# Editing a minibinder against a HIT family hydrolase

The target is diadenosine tetraphosphate hydrolase, a HIT family hydrolase from Actinomycetes.

Target sequence: MSESETGRDTEGPGGTNGTESASETLFERIIAREIPADIVYETDTTLAFRDISPQASTHVLVVPKARHRTVADLAAADPGLLAEVVATAAKVAELEGLHDGYRIVFNTGPDAGQTVFHVHAHVLGGEQLGHFGRSSQ

Starting binder sequence: SLRRILEKIRETGELIKKIEDPEIRRNAALKFIKSVEKYRDEINGNYIIMLALAMIALYLSKEELRKIIKKNYKNLSDEDADRKIDVLRRFARQ

Predicted complex (target, then binder):
């Protein structure tokens, strides 16, 4: 009955073994330039790149280079860096010509569609967007 | 695991890069991409295929790349597909 516990995949206590490599997400690899991405804008602390499967005419992801799992975690740990992420999102909207409006979205957790646990802001625009939580294919 | 898959893709791409005969290298690149398309429907499949395409982007024509991109990434305009080709080739030249 000990097999009912799910601790089997958490063999590394306290991050002293493969935790750093096991915690790397696609976004760490994009930041490191190990995976190709269409980079739109970059600062010392943030990176903006086009979503590989866009859901609007403009769909850009803005990430802090330092990893935080969710926007709530980032806000608690480093509110200044969160402000930089939002500032980069606004700069992206300017560079993309989104003069008639855009949406900045942070998805948190699986019910909101978060599948990469490195916080990212979606910048959506370039067309009439629908109501909240709706996206076109 | 994703790390293991990405490492294998990079290793295979480096082997293809070492092929000196351009026609043999092109054929190897086409076979490689076809084998990687099995990941298409996996959670990270889009990025797996994108890395594989980047590893061999200099060995295929723009038309060949466009066909592969449109097969694997739905609802792309020709402009979007051409942007992806430019990104892939820039990555490959690094």

Every structure and binding outcome here is a computed prediction, with no measured affinity behind it.

## Trial 1: K84R

The binder's K84, on helix 5, hydrogen-bonds to the backbone of target I52. With arginine in its place, predicted binding is stronger, and this variant becomes the parent, the design on which further edits are made. R84 keeps the hydrogen bond and also packs against I52, so the added surface contact probably accounts for the gain.

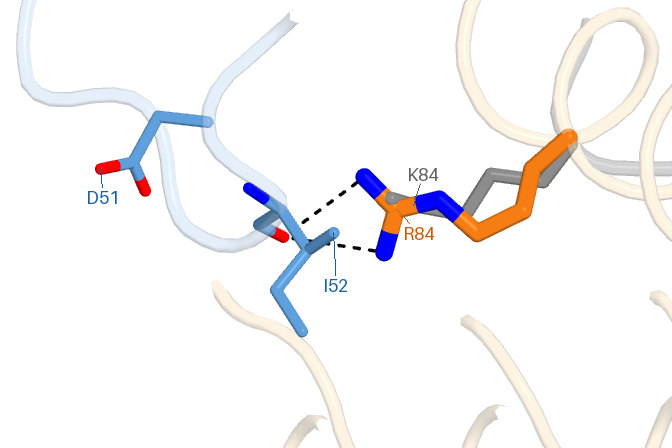
K84R beside target D51 and I52, with the old side chain gray, the new one orange and target residues blue. The close-ups each come from a single predicted structure, whose polar contacts are dashed; a bond that most other predictions lack is treated as absent in the text.

## Trial 2: R84N

That arginine, both bonded to and resting on target I52, now becomes asparagine. The edit is computed to be favorable and is carried forward. N84 gives up the hydrogen bond but still touches I52, suggesting that packing matters more here than the bond or the charge. Elsewhere, binder N44 picks up packing on target L26 and a hydrogen bond to T115, and binder Y47 reaches target F27, so part of the benefit may be indirect.

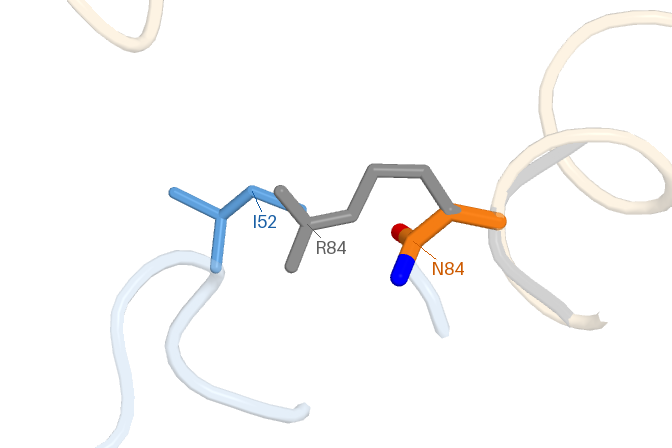
R84N near target I52, with the old binder laid onto the new pose.

## Trial 3: L51N

On binder helix 3, L51 only grazes target E34 and P36. Changing it to asparagine makes predicted binding far weaker, so leucine stays. N51 hydrogen-bonds to the E34 backbone, and the binder shifts on the target. A nonpolar side chain probably suits the proline's surroundings better than an amide that must shed water to sit there.

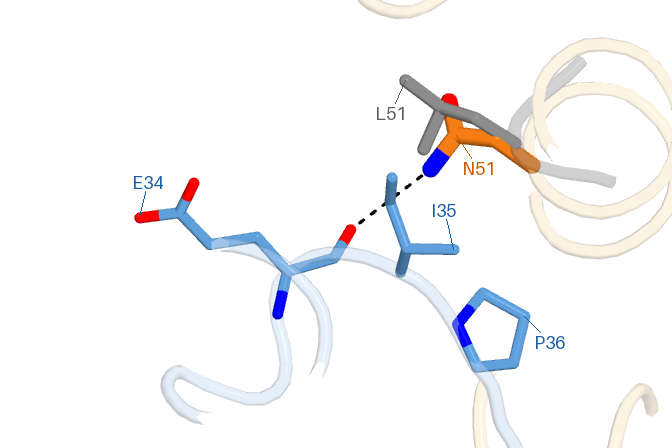
L51N with target E34, I35 and P36.

## Trial 4: V87K

V87, on binder helix 5, lies against target A37 and D38. Lysine here is computed to be strongly unfavorable, and the parent is unchanged. K87 touches both residues plus P36, but binder L88 loses its contact with P36, and binder N44 loses a hydrogen bond to target T115. The long side chain may disturb the fit more than any attraction to D38 can repay.

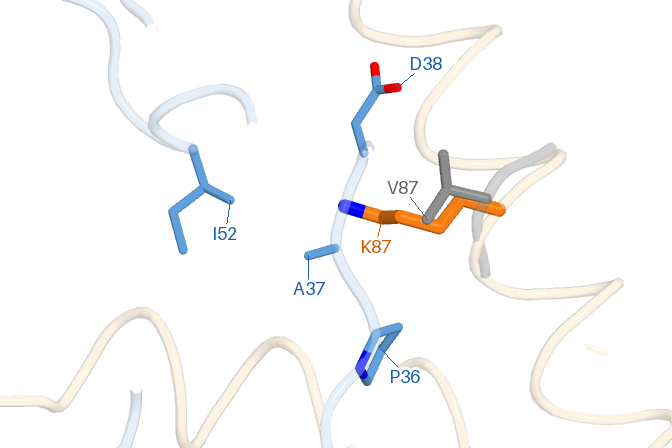
V87K among target P36, A37, D38 and I52.

## Trial 5: R4Y

R4, on binder helix 1, has no consistent contact with the target and is changed to tyrosine. Predicted binding is about the same, and the edit is not kept. The tyrosine finds no lasting partner either, as expected for a position outside the interface.

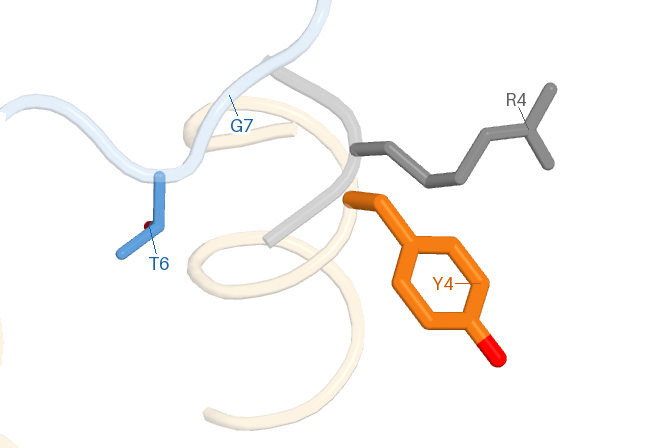
R4Y with target T6 and G7.

## Trial 6: V87L

Leucine replaces binder V87, keeping a hydrocarbon side chain against target A37 and D38. Predicted binding is much weaker, so the parent retains valine. Like lysine, L87 extends to target P36 while binder L88 comes away from it. Since this happens without a charge, size or shape is the likelier problem.

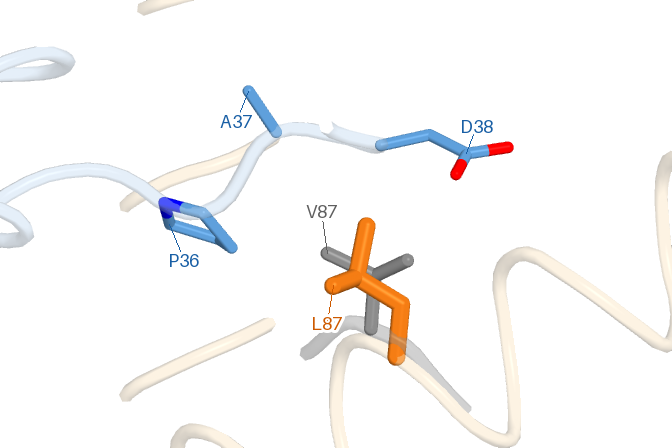
V87L beside target P36, A37 and D38.

## Trial 7: R4Q

Binder R4, still without a regular partner on the target, is changed to glutamine. The computed effect is essentially neutral, and arginine remains. Q4 also makes no persistent contact. With charged, aromatic and neutral polar residues faring alike, this position seems to contribute little.

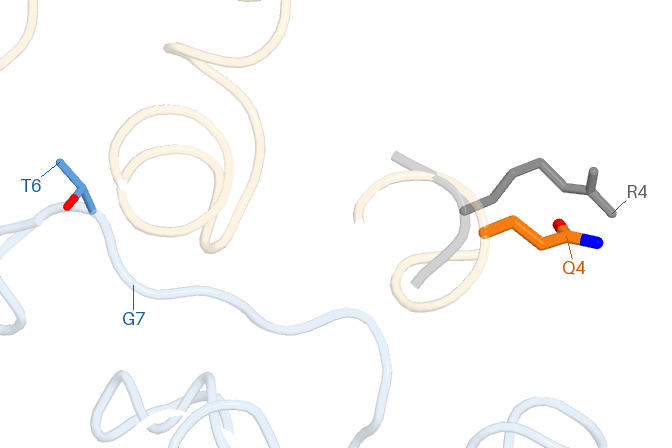
R4Q with target T6 and G7.

## Trial 8: N44L

In the binder loop before helix 3, N44 rests on target L26 and hydrogen-bonds to T115, including its backbone. Substituting leucine is computed to be unfavorable, and the edit is dropped. L44 packs against target L26 and V116, but its side chain cannot hydrogen-bond, and binder Y47 loses touch with target F27. The extra hydrophobic contact apparently does not make up for the polar anchor.

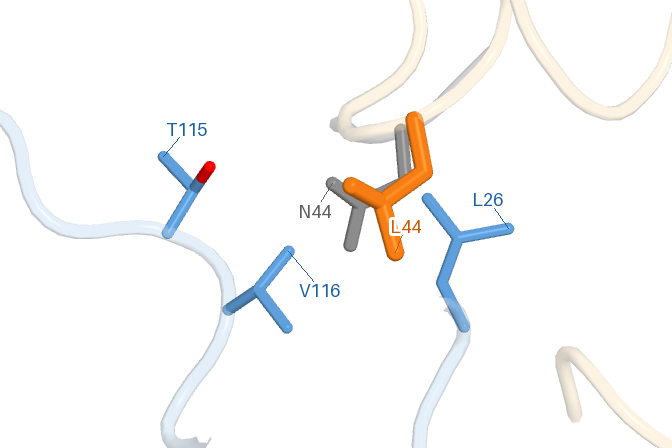
N44L near target L26, T115 and V116.

## Trial 9: L76R

Binder L76, a loop residue lying against target P54, becomes arginine. Predicted binding is far weaker, and the parent stands. R76 trades that packing for a hydrogen bond to the backbone of target I52. Binder N75 also loses its bond to the P54 backbone, while binder N44 and Y47 lose contacts with target T115 and F27, respectively. Leucine on the proline ring may help seat both this loop and the wider interface.

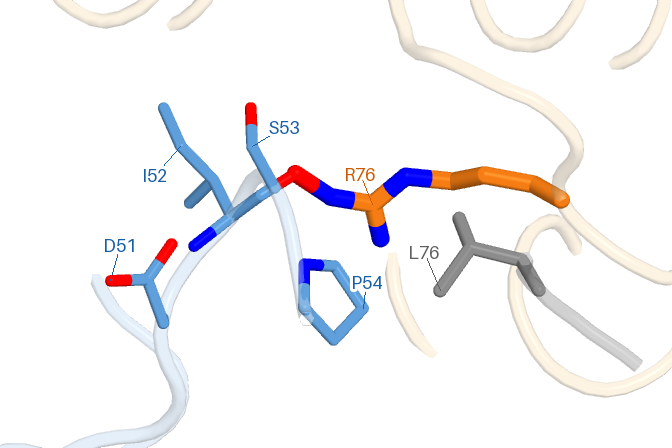
L76R alongside target D51, I52, S53 and P54.

## Trial 10: F91S

F91, on binder helix 5, spreads across target R33, E34, I35 and P36. Cutting it down to serine is computed to be highly unfavorable, so phenylalanine is retained. S91 reaches only P36, and binder L88 loses its contact with that proline. A small polar group most likely cannot replace the broad surface that the ring lays on this loop.

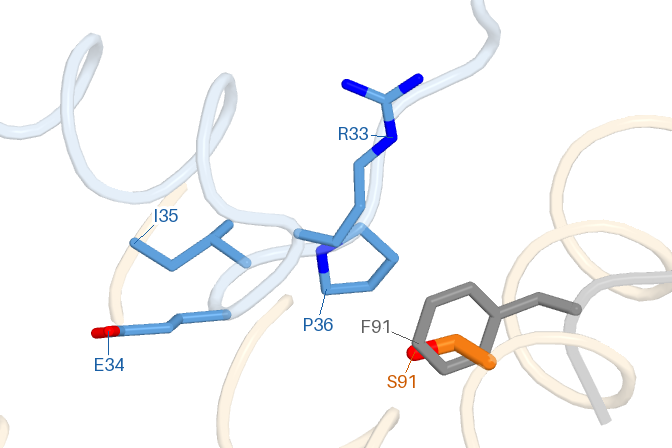
F91S with target R33, E34, I35 and P36.

## Trial 11: A54E and R83E

Two binder residues become glutamate together. A54, on helix 3, touches target P36; R83, on helix 5, packs against target D38 and forms a salt bridge with it, close to the like charge of target R50. Predicted binding is far weaker, and neither edit is kept.

The variant cannot be placed reliably on the target, so its contacts are unknown. E54 could push a charge against the proline, and E83 could repel D38, but the trial does not separate these possibilities.

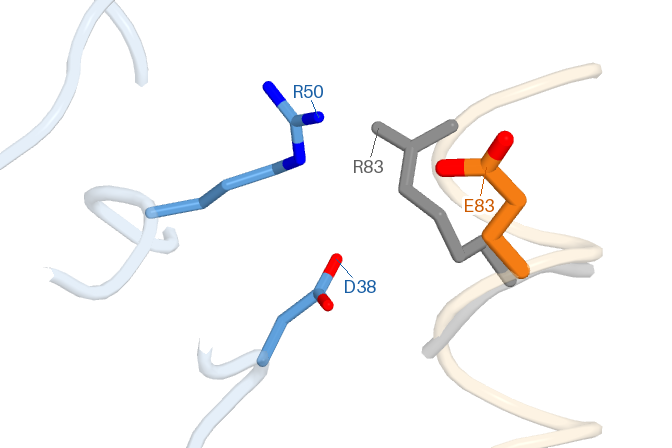
R83E near target D38 and R50, with the variant laid onto the earlier design's pose.

## Trial 12: V87N

Binder V87, packed against target A37 and D38, is changed to asparagine, which is similar in size but polar. The edit is computed to be very unfavorable and is discarded. N87 hydrogen-bonds to D38 but loses the packing. Taken with lysine and leucine, this suggests that the site needs a side chain that is both compact and nonpolar.

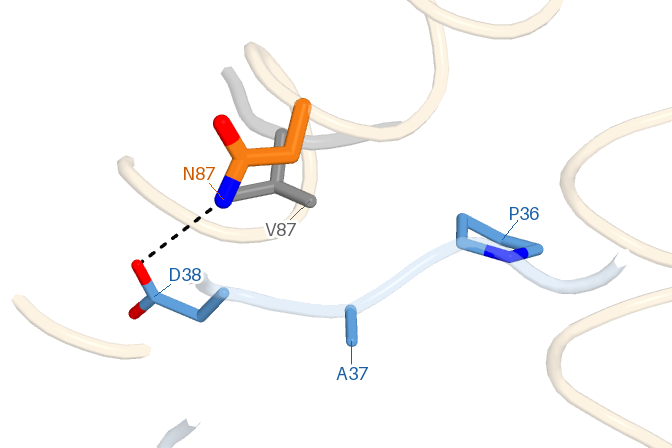
V87N beside target P36, A37 and D38.

## Trial 13: M50Y and Y73F

Binder M50, on helix 3, and Y73, in a loop, both touch target I52; they become tyrosine and phenylalanine, respectively. Predicted binding is stronger, and both edits pass into the parent. Y50 spans target P36 and I52, while F73 keeps its contact with I52. A ring bridging two nonpolar residues is a plausible source of the gain, although removing the hydroxyl at position 73 could also contribute, and neither edit is tested alone.

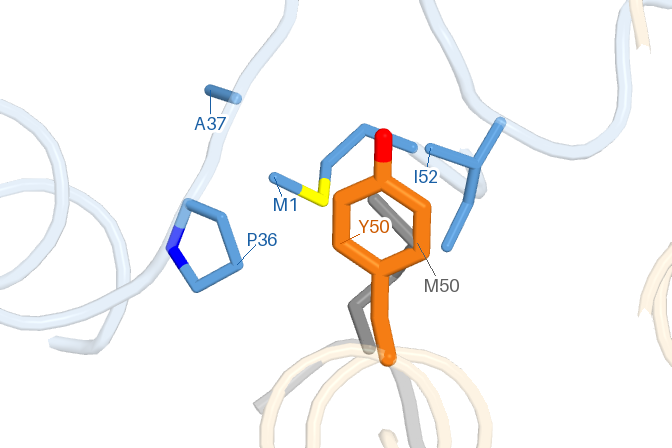
M50Y with target M1, P36, A37 and I52.

## Trial 14: L2R and Y50F

L2, on binder helix 1 against target L26, becomes arginine, while binder Y50, against target P36 and I52, becomes phenylalanine. The pair is computed to be strongly unfavorable, leaving the parent as it is. Both new residues keep the same packing partners, though binder N75 no longer rests on target P54. These contacts hardly explain so large a drop. A charge beside L26, the missing hydroxyl, or both could be responsible.

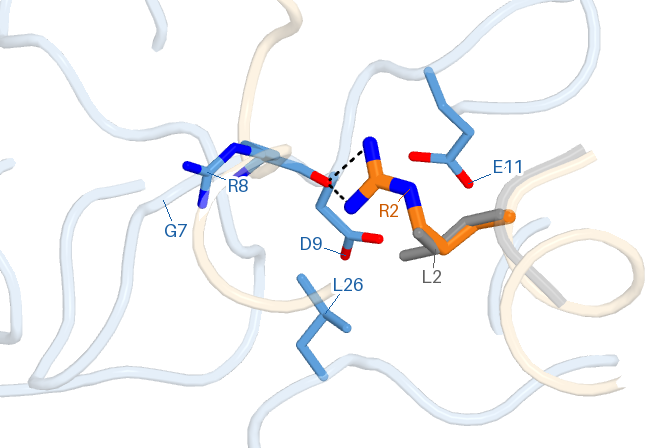
L2R with target G7, R8, D9, E11 and L26.

## Trial 15: Y50F and K74N

Y50F, at the binder's contact with target P36 and I52, is now paired with K74N, in a binder loop where the K74 backbone hydrogen-bonds to target S53. Predicted binding is again much weaker, and both edits are set aside. F50 still touches P36 and I52, whereas N74 has no stable contact. Y50F is common to this trial and the previous one, which hints that the ring needs its hydroxyl here, but each accompanying edit could be harmful in its own right.

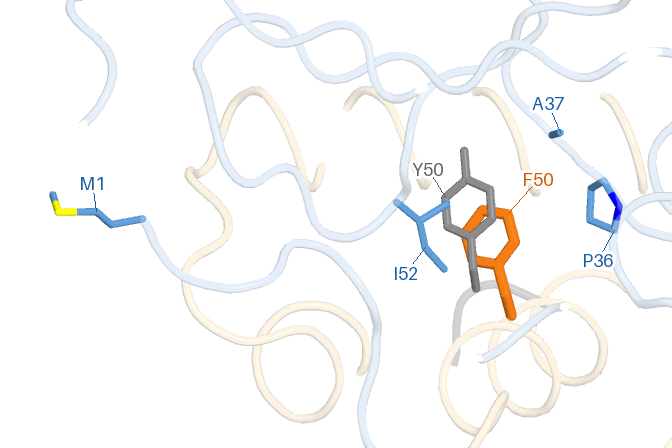
Y50F with target M1, P36, A37 and I52.

## Trial 16: L88F

L88, on binder helix 5, only brushes target P36 in the current parent. With phenylalanine there, predicted binding is roughly unchanged, and leucine is kept. F88 makes no sustained contact, so the larger ring seems to add nothing. The backbone bond from binder K74 to target S53 also disappears, suggesting that its loss alone does not explain the previous trial.

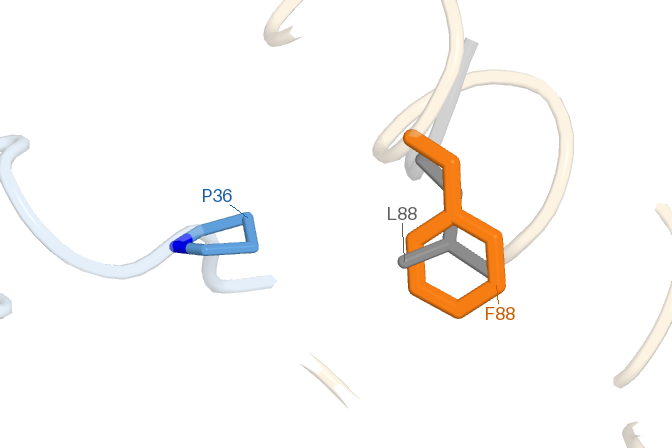
L88F near target P36.

## The resulting design

The best design comes from trial 13 and carries M50Y, Y73F and K84N, the last reached by way of arginine. Its predicted binding is far stronger than that of the starting binder, and its interface is modelled with confidence.

Final binder sequence: SLRRILEKIRETGELIKKIEDPEIRRNAALKFIKSVEKYRDEINGNYIIYLALAMIALYLSKEELRKIIKKNFKNLSDEDADRNIDVLRRFARQ

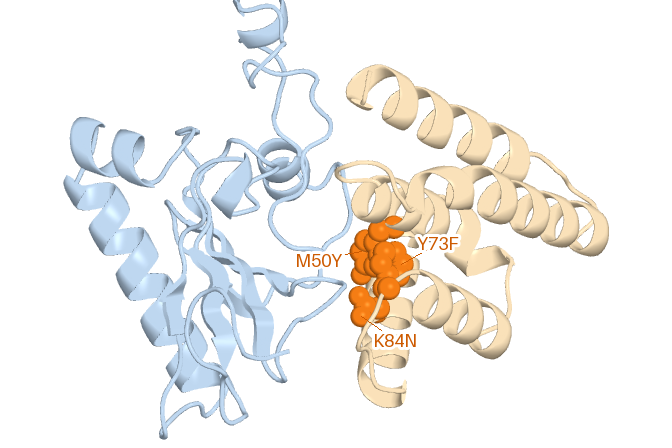
The whole final complex, with the target pale blue, the binder pale orange and the side chains that differ from the start as orange spheres.

## What this target wants from a binder

The predictions favor close nonpolar packing on the target's loops, especially around P36 and I52. On the binder, that means a broad ring at 91 over target E34 to P36, a compact valine at 87 against target A37 and D38, leucine at 51 beside target P36, and leucine at 76 on target P54. Binder Y50 and F73 are favored as a pair around target I52.

Among the binder's polar residues, the predictions prefer asparagine at 44, where it hydrogen-bonds to target T115, and asparagine over arginine or lysine at 84, although N84 shows no steady contact in the final model. Keeping binder L2, A54 and K74, along with the salt bridge from binder R83 to target D38, looks prudent, but that evidence comes only from paired edits. Binder positions 4 and 88 tolerate the edits tried without gaining from them.

The predictions argue against lengthening the side chain at binder position 87, introducing glutamates at 54 and 83 together, or exchanging fitted hydrophobic residues for polar ones. At binder positions 51, 76 and 87, such an exchange makes a new hydrogen bond and still leaves predicted binding far weaker.